Nanobody variants against a Paracoccus BLUF domain-containing protein

The target was a BLUF domain-containing protein from Paracoccus, or possibly one domain of it: MTSEHGPEDGLTHFLYRSNARANFTAEDLRTIVAEARNRNSSCGVTGCLHFEDGLFFQWLEGPKIALDMIIALIRNDPRHEDMTDLSYGPLTARRFADWSMRATDRHRASLLDWFASNQVSTIDRIAYAGSVSAFLVAISV

The starting binder was a nanobody (VHH): QLQLVESGGGLVQAGGSMRLSCAASRNLYRYEVGWHRQAPGKQRELVAKILLDRTDYADSVKGRFTISRDNTKNTVYLQMNSLKVEDTAVYYCAALDVLGNATYWGQGTQVTVSS

Residues are numbered sequentially along each chain, not by an antibody scheme. The target site included a helical surface bearing Leu111, Leu112, Phe115 and Ala116, a loop around Ser121, Thr122 and Ile123, and the helical residue Tyr128, with Arg17 and Leu55 contributed by strands. The binder's first two recognition loops, CDR1 and CDR2, lay mainly against the helical surface, while CDR3 reached across helix, loop and strand.

All structures and outcomes here came from a structure prediction model rather than from measurement, and real binding may differ. Each mutant carried one swap in the binder and was compared with the template, meaning the best design so far.

The first mutant changed leucine 52 to glycine in CDR2, where the leucine had rested against target Leu112, Asp113 and Ala116. Predicted binding was weaker, and the starting design remained the template. The mutant could not be placed reliably on the target, so its contacts were unknown, but losing nonpolar cover over the helix was a plausible cause.

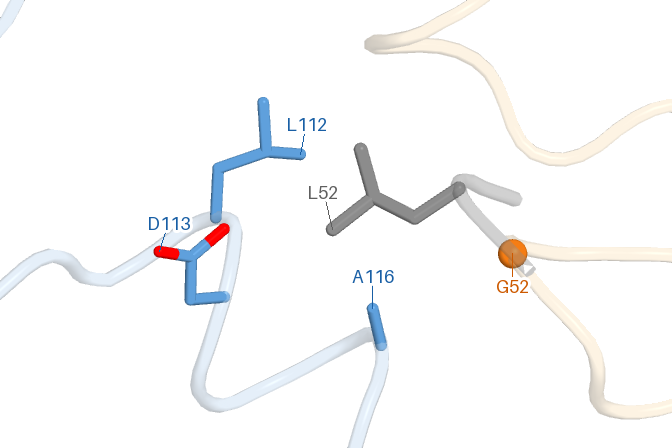
Leucine 52 to glycine, with the old side chain in gray, the new residue in orange and target Leu112, Asp113 and Ala116 in blue. These views use one predicted model apiece and draw its polar contacts as dashes; the description keeps to bonds found in a majority of the models.

In CDR3, swapping valine 98 to serine altered a residue that touched target Leu112 and Phe115. Computed binding went down, so valine stayed. Again no trustworthy arrangement of the complex emerged. A small hydroxyl group was probably a poor partner for these oily side chains.

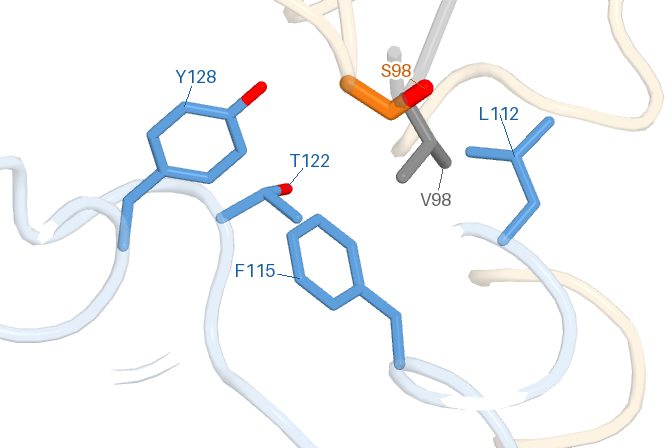
Valine 98 to serine, near target Leu112, Phe115, Thr122 and Tyr128.

Changing glycine 100 to isoleucine added a side chain where CDR3 had only grazed target Arg17 and Leu55. The result was a predicted gain, and this mutant became the template. Ile100 lay against both residues, and its backbone hydrogen-bonded to Arg17. Elsewhere, binder Glu32 gained a hydrogen bond to target Ser121, and binder Leu99 traded target Glu52 and Phe57 for Leu112. The side chain likely filled vacant space beside Leu55 and the hydrocarbon stem of Arg17.

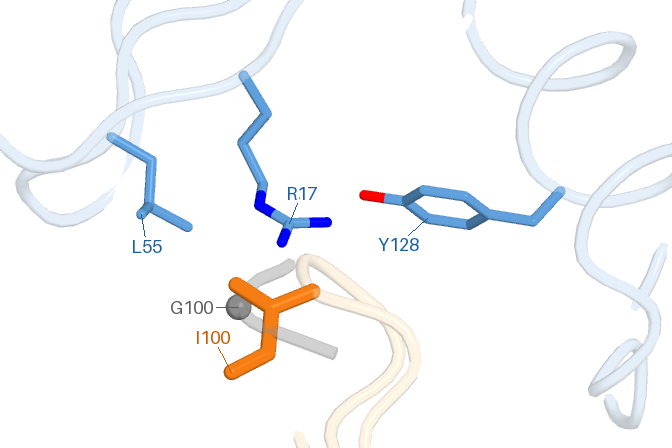
Glycine 100 to isoleucine, with target Arg17, Leu55 and Tyr128.

Next came threonine 103 to glycine, at a CDR3 position that merely brushed target Ile123. Predicted binding was stronger, and the swap joined Ile100 in the template. Gly103 made no lasting contact with the target, so contacts did not explain the result. Glycine may have let the loop bend more comfortably.

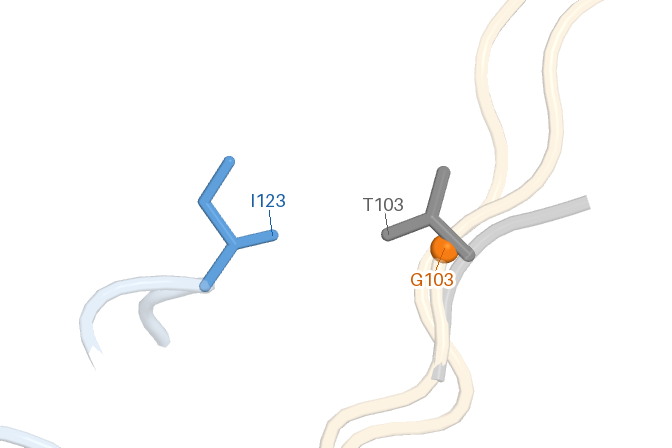
Threonine 103 to glycine, beside target Ile123.

The swap of leucine 96 to glutamine put an amide where CDR3 had leaned on target Ser121 and Thr122. It brought a predicted loss and was dropped. Gln96 hydrogen-bonded to Thr122, which binder Val98 and Asn101 now also touched, but binder Glu32 lost its bond to Ser121. A new hydrogen bond need not repay the cost of taking a polar group out of water.

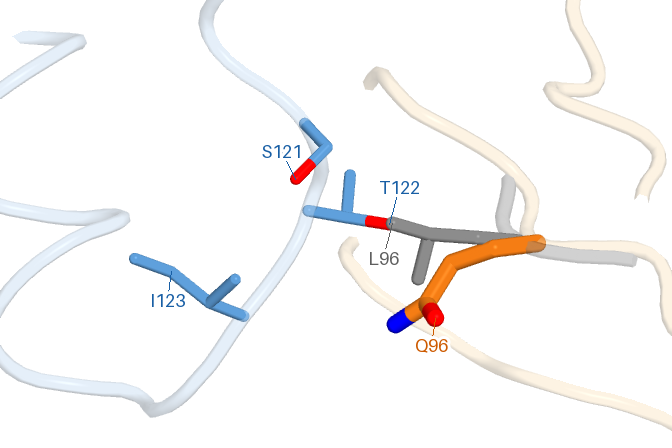
Leucine 96 to glutamine, with target Ser121, Thr122 and Ile123.

Another mutant took leucine 96 to phenylalanine, starting from the same contacts with target Ser121 and Thr122. Computed binding fell, and leucine was retained. The ring met target Ile123 instead, and the bond from binder Glu32 again disappeared. Leucine seemed to fit this loop by shape as well as by being nonpolar.

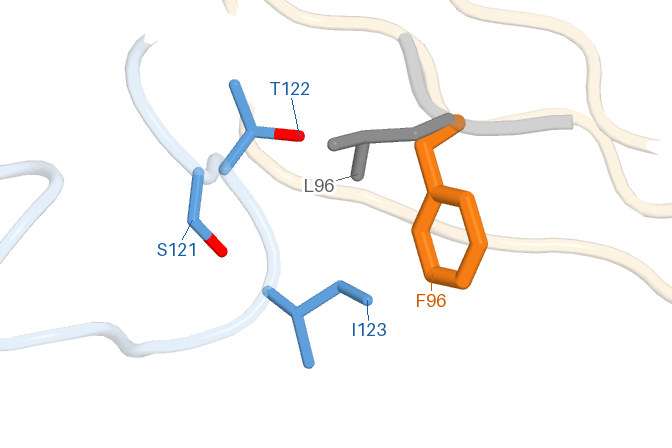
Leucine 96 to phenylalanine, beside target Ser121, Thr122 and Ile123.

Swapping asparagine 101 to leucine replaced a polar CDR3 residue that sat against target Tyr128. Predicted binding weakened, leaving the template unchanged. Leu101 still touched Tyr128 but found no new partner, while binder Glu32 lost its bond to target Ser121, perhaps through a small shift in how the binder sat.

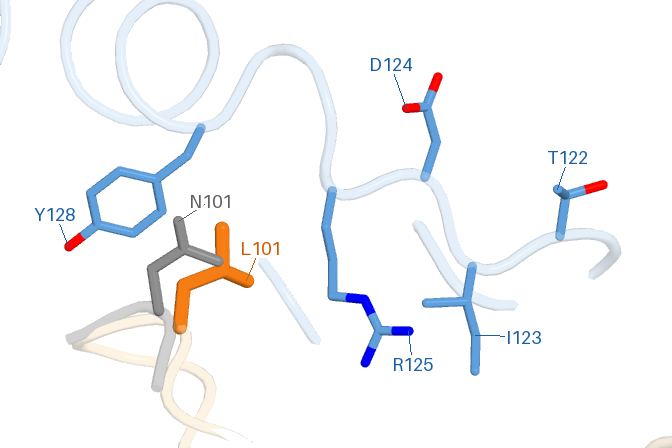
Asparagine 101 to leucine, with target Thr122 through Arg125 and Tyr128.

With asparagine 101 to methionine, the same neighbour of target Tyr128 became longer and more flexible. This too was a predicted loss and was set aside. Met101 reached target Ile123 and Arg125 as well as Tyr128, yet the hydrogen bond from binder Glu32 vanished. The wider contact apparently did not make up for it.

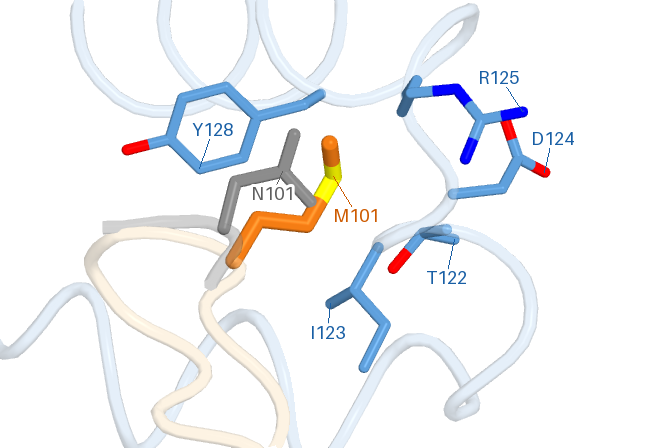
Asparagine 101 to methionine, near target Ile123, Arg125 and Tyr128.

Changing isoleucine 100 to leucine moved a branch in the side chain lying against target Arg17 and Leu55. Computed binding went up, and the template now carried Leu100 and Gly103. Leucine kept these contacts and the backbone bond to Arg17, while binder Val98 gained contact with target Leu112. Branching farther from the backbone may have helped CDR3 settle.

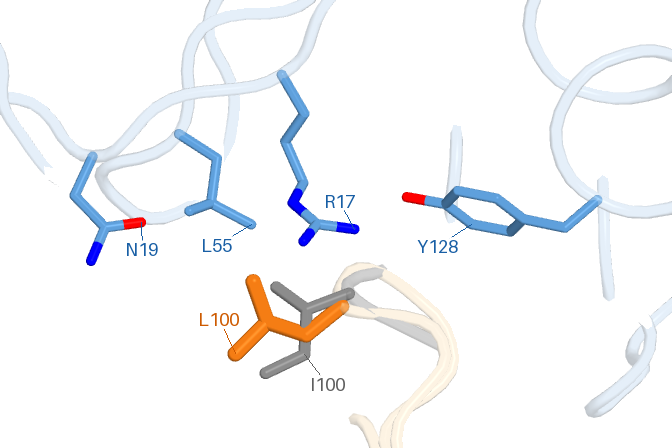
Isoleucine 100 to leucine, with target Arg17, Asn19, Leu55 and Tyr128.

The next swap was asparagine 101 to tryptophan. In this template the asparagine hydrogen-bonded to the backbone of target Thr122 and Ile123, besides touching Tyr128. Predicted binding was much weaker, so asparagine stayed. Trp101 spread over target Val120, Ile123, Asp124, Arg125 and Tyr128 without those bonds, and binder Leu96 and Val98 each lost some contact with the target loop. The bulky ring probably disrupted a close polar fit.

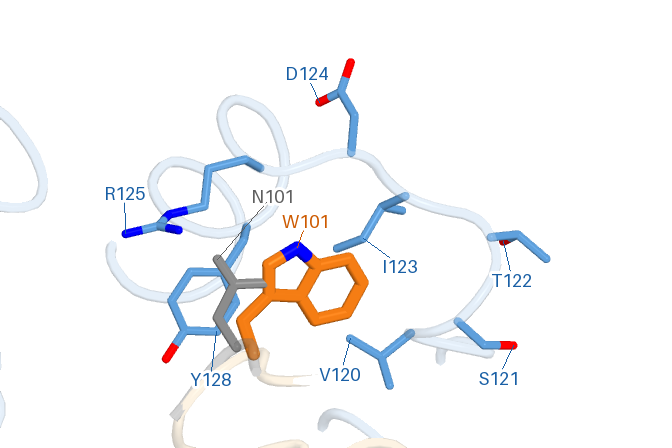
Asparagine 101 to tryptophan, with target Val120 through Arg125 and Tyr128.

Swapping glycine 103 to leucine returned a side chain to a position that hardly reached target Ile123. A large predicted loss followed, and glycine was kept. Leu103 did rest on Ile123, but binder Val98 parted from target Ser121. Since glycine also outranked threonine, this position seemed to need room or backbone freedom.

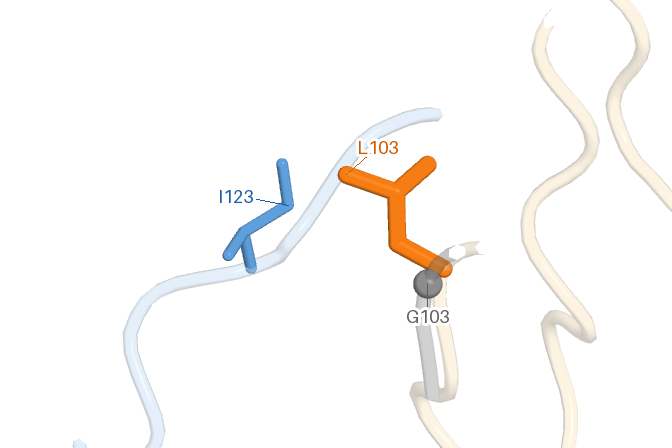
Glycine 103 to leucine, beside target Ile123.

Leucine 100 to tyrosine introduced an aromatic ring where the binder met target Arg17 and Leu55. Computed binding was essentially unchanged, and the template kept leucine. Tyr100 preserved both contacts and the backbone bond, although binder Leu99 drew away from Leu55 and binder Arg54 no longer nestled against target Ala116. The position appeared to tolerate extra bulk without profiting from it.

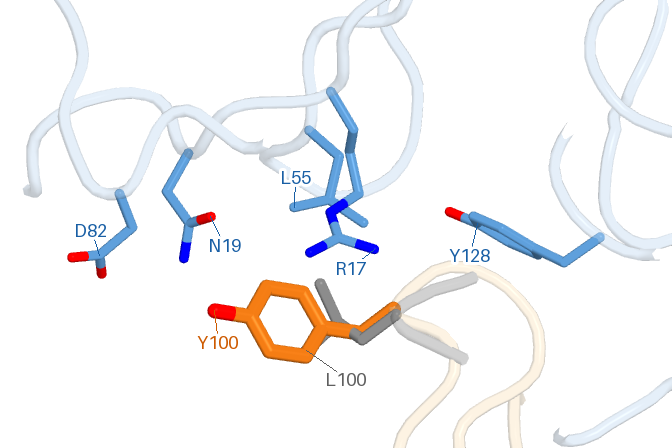
Leucine 100 to tyrosine, with target Arg17, Asn19, Leu55, Asp82 and Tyr128.

Changing leucine 99 to glycine removed a CDR3 side chain set among target Glu52, Asp53, Leu55, Leu111 and Leu112. Computed binding dropped sharply, and the swap was discarded. Gly99 retained a backbone hydrogen bond to target Tyr128 and added another to Arg17, but binder Arg54 and Asn101 lost their bonds to target Ala116 and Ile123, respectively. The leucine was likely an anchor between strand and helix that backbone bonds could not replace.

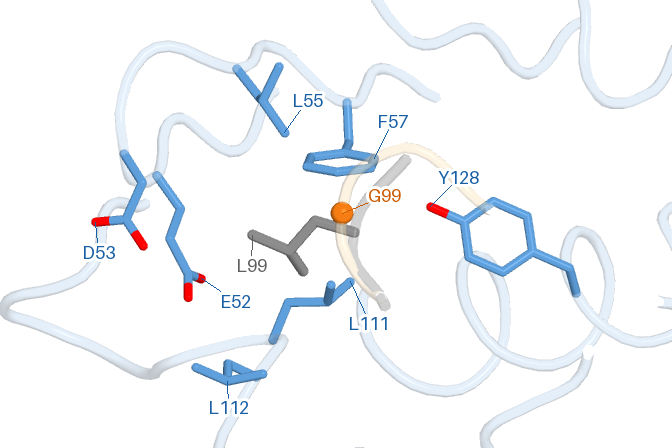
Leucine 99 to glycine, among target Glu52, Asp53, Leu55, Phe57, Leu111, Leu112 and Tyr128.

In CDR2, leucine 51 to isoleucine reshaped a residue touching target Ala116. Predicted binding was weaker, and leucine remained. Ile51 still met Ala116, but binder Val98 lost target Leu112 and binder Asn101 lost its bond to target Thr122. Branching near the backbone may have nudged the neighbouring CDR3.

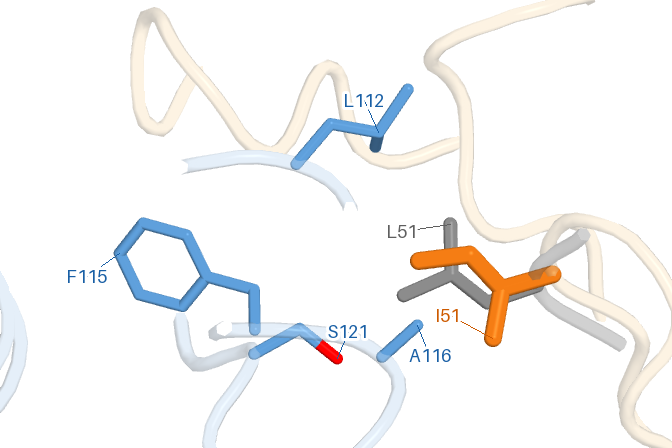
Leucine 51 to isoleucine, with target Leu112, Phe115, Ala116 and Ser121.

Swapping glutamate 32 to tyrosine changed the CDR1 residue that hydrogen-bonded to target Ser121. The outcome was a predicted loss, so the template stood. Tyr32 lay against target Val120 and Ser121 without that bond, and the bonds from binder Arg54 to target Ala116 and binder Asn101 to target Thr122 also went. A carboxylate probably suited the serine hydroxyl better than a large ring did.

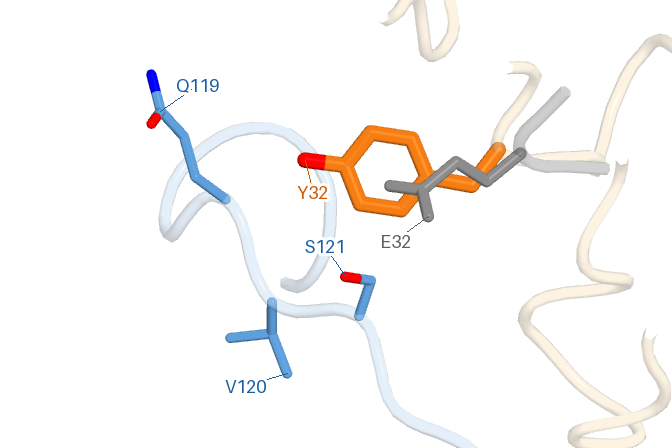
Glutamate 32 to tyrosine, near target Gln119, Val120 and Ser121.

Arginine 54 to isoleucine replaced a CDR2 residue that touched target Ala116 and Ser117 and hydrogen-bonded to the Ala116 backbone. Predicted binding stayed about level, and the swap was not adopted. Ile54 simply rested against Ala116, suggesting that the arginine's charge and bond added little.

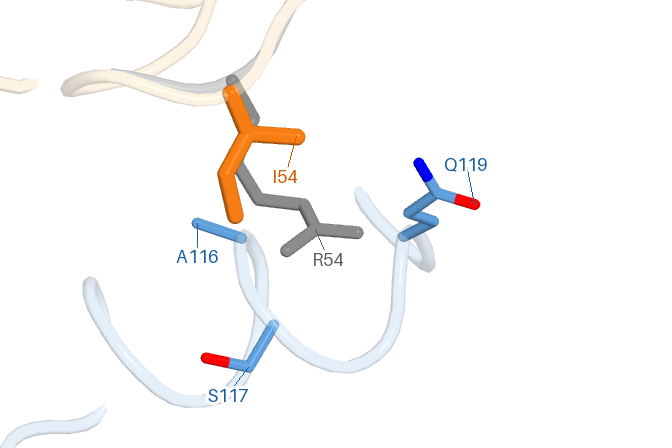
Arginine 54 to isoleucine, with target Ala116, Ser117 and Gln119.

Another mutant took asparagine 101 to phenylalanine, at the residue that bridged the target's loop backbone and Tyr128. Computed binding declined, and asparagine was retained. Phe101 touched target Asp124 and Tyr128, while binder Leu96 lost target Thr122 and Ile123. The likely problem was that the ring could not reproduce the amide's hydrogen bonds.

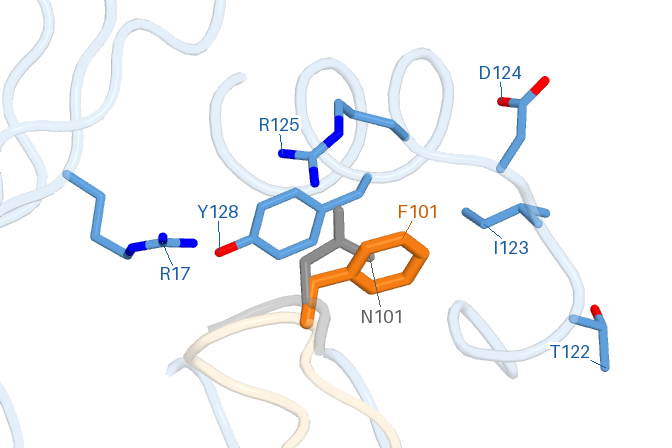
Asparagine 101 to phenylalanine, with target Thr122, Ile123, Asp124 and Tyr128.

Changing asparagine 101 to valine put a compact side chain in place of the amide bonded to target Thr122 and Ile123. Predicted binding was far weaker, and the template stayed as it was. Val101 touched target Thr122 and Tyr128 without hydrogen bonding, binder Glu32 lost its bond to target Ser121, and binder Leu96 left Ser121 and Thr122. Bulk alone therefore seemed unlikely to explain the results at this position.

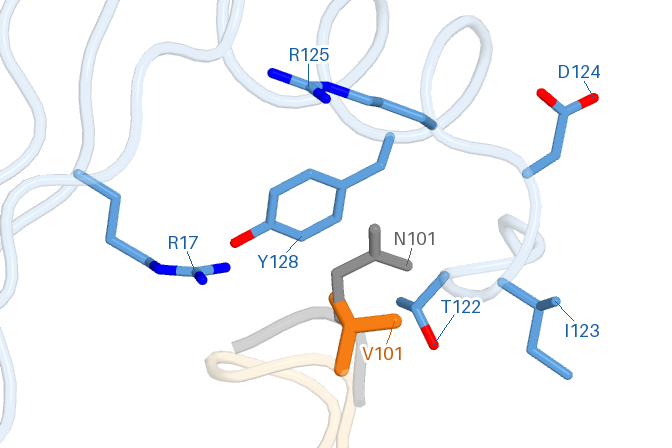
Asparagine 101 to valine, near target Arg17, Thr122, Ile123 and Tyr128.

The best design overall combined glycine 100 to leucine with threonine 103 to glycine. Its predicted binding was far stronger than that of the start, although its interface was modelled with only moderate confidence.

Its sequence was: QLQLVESGGGLVQAGGSMRLSCAASRNLYRYEVGWHRQAPGKQRELVAKILLDRTDYADSVKGRFTISRDNTKNTVYLQMNSLKVEDTAVYYCAALDVLLNAGYWGQGTQVTVSS

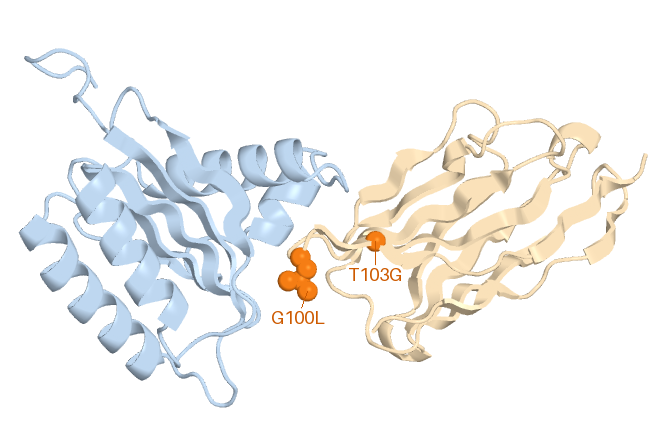
The whole final complex, with the target pale blue, the binder pale orange and the side chains that differ from the start as orange spheres.

Against this target, the predictions favored an interface carried largely by CDR3. In the binder, they preferred Leu99 between the target's strand and helix, nonpolar Val98 and Leu52 on the helix, and a substantial side chain at position 100 against target Arg17 and Leu55, where leucine and tyrosine did about equally well. The target loop from Ser121 to Ile123 was best matched by hydrogen bonds from binder Glu32 and Asn101, with Leu96 alongside. Binder position 103 did best as glycine and position 51 as leucine, whereas position 54 accepted arginine or isoleucine.

The predictions argued against stripping the binder's nonpolar anchors, adding a side chain at position 103, or trading the polar groups at positions 32 and 101 for hydrophobic bulk, even when the replacement touched more of the target.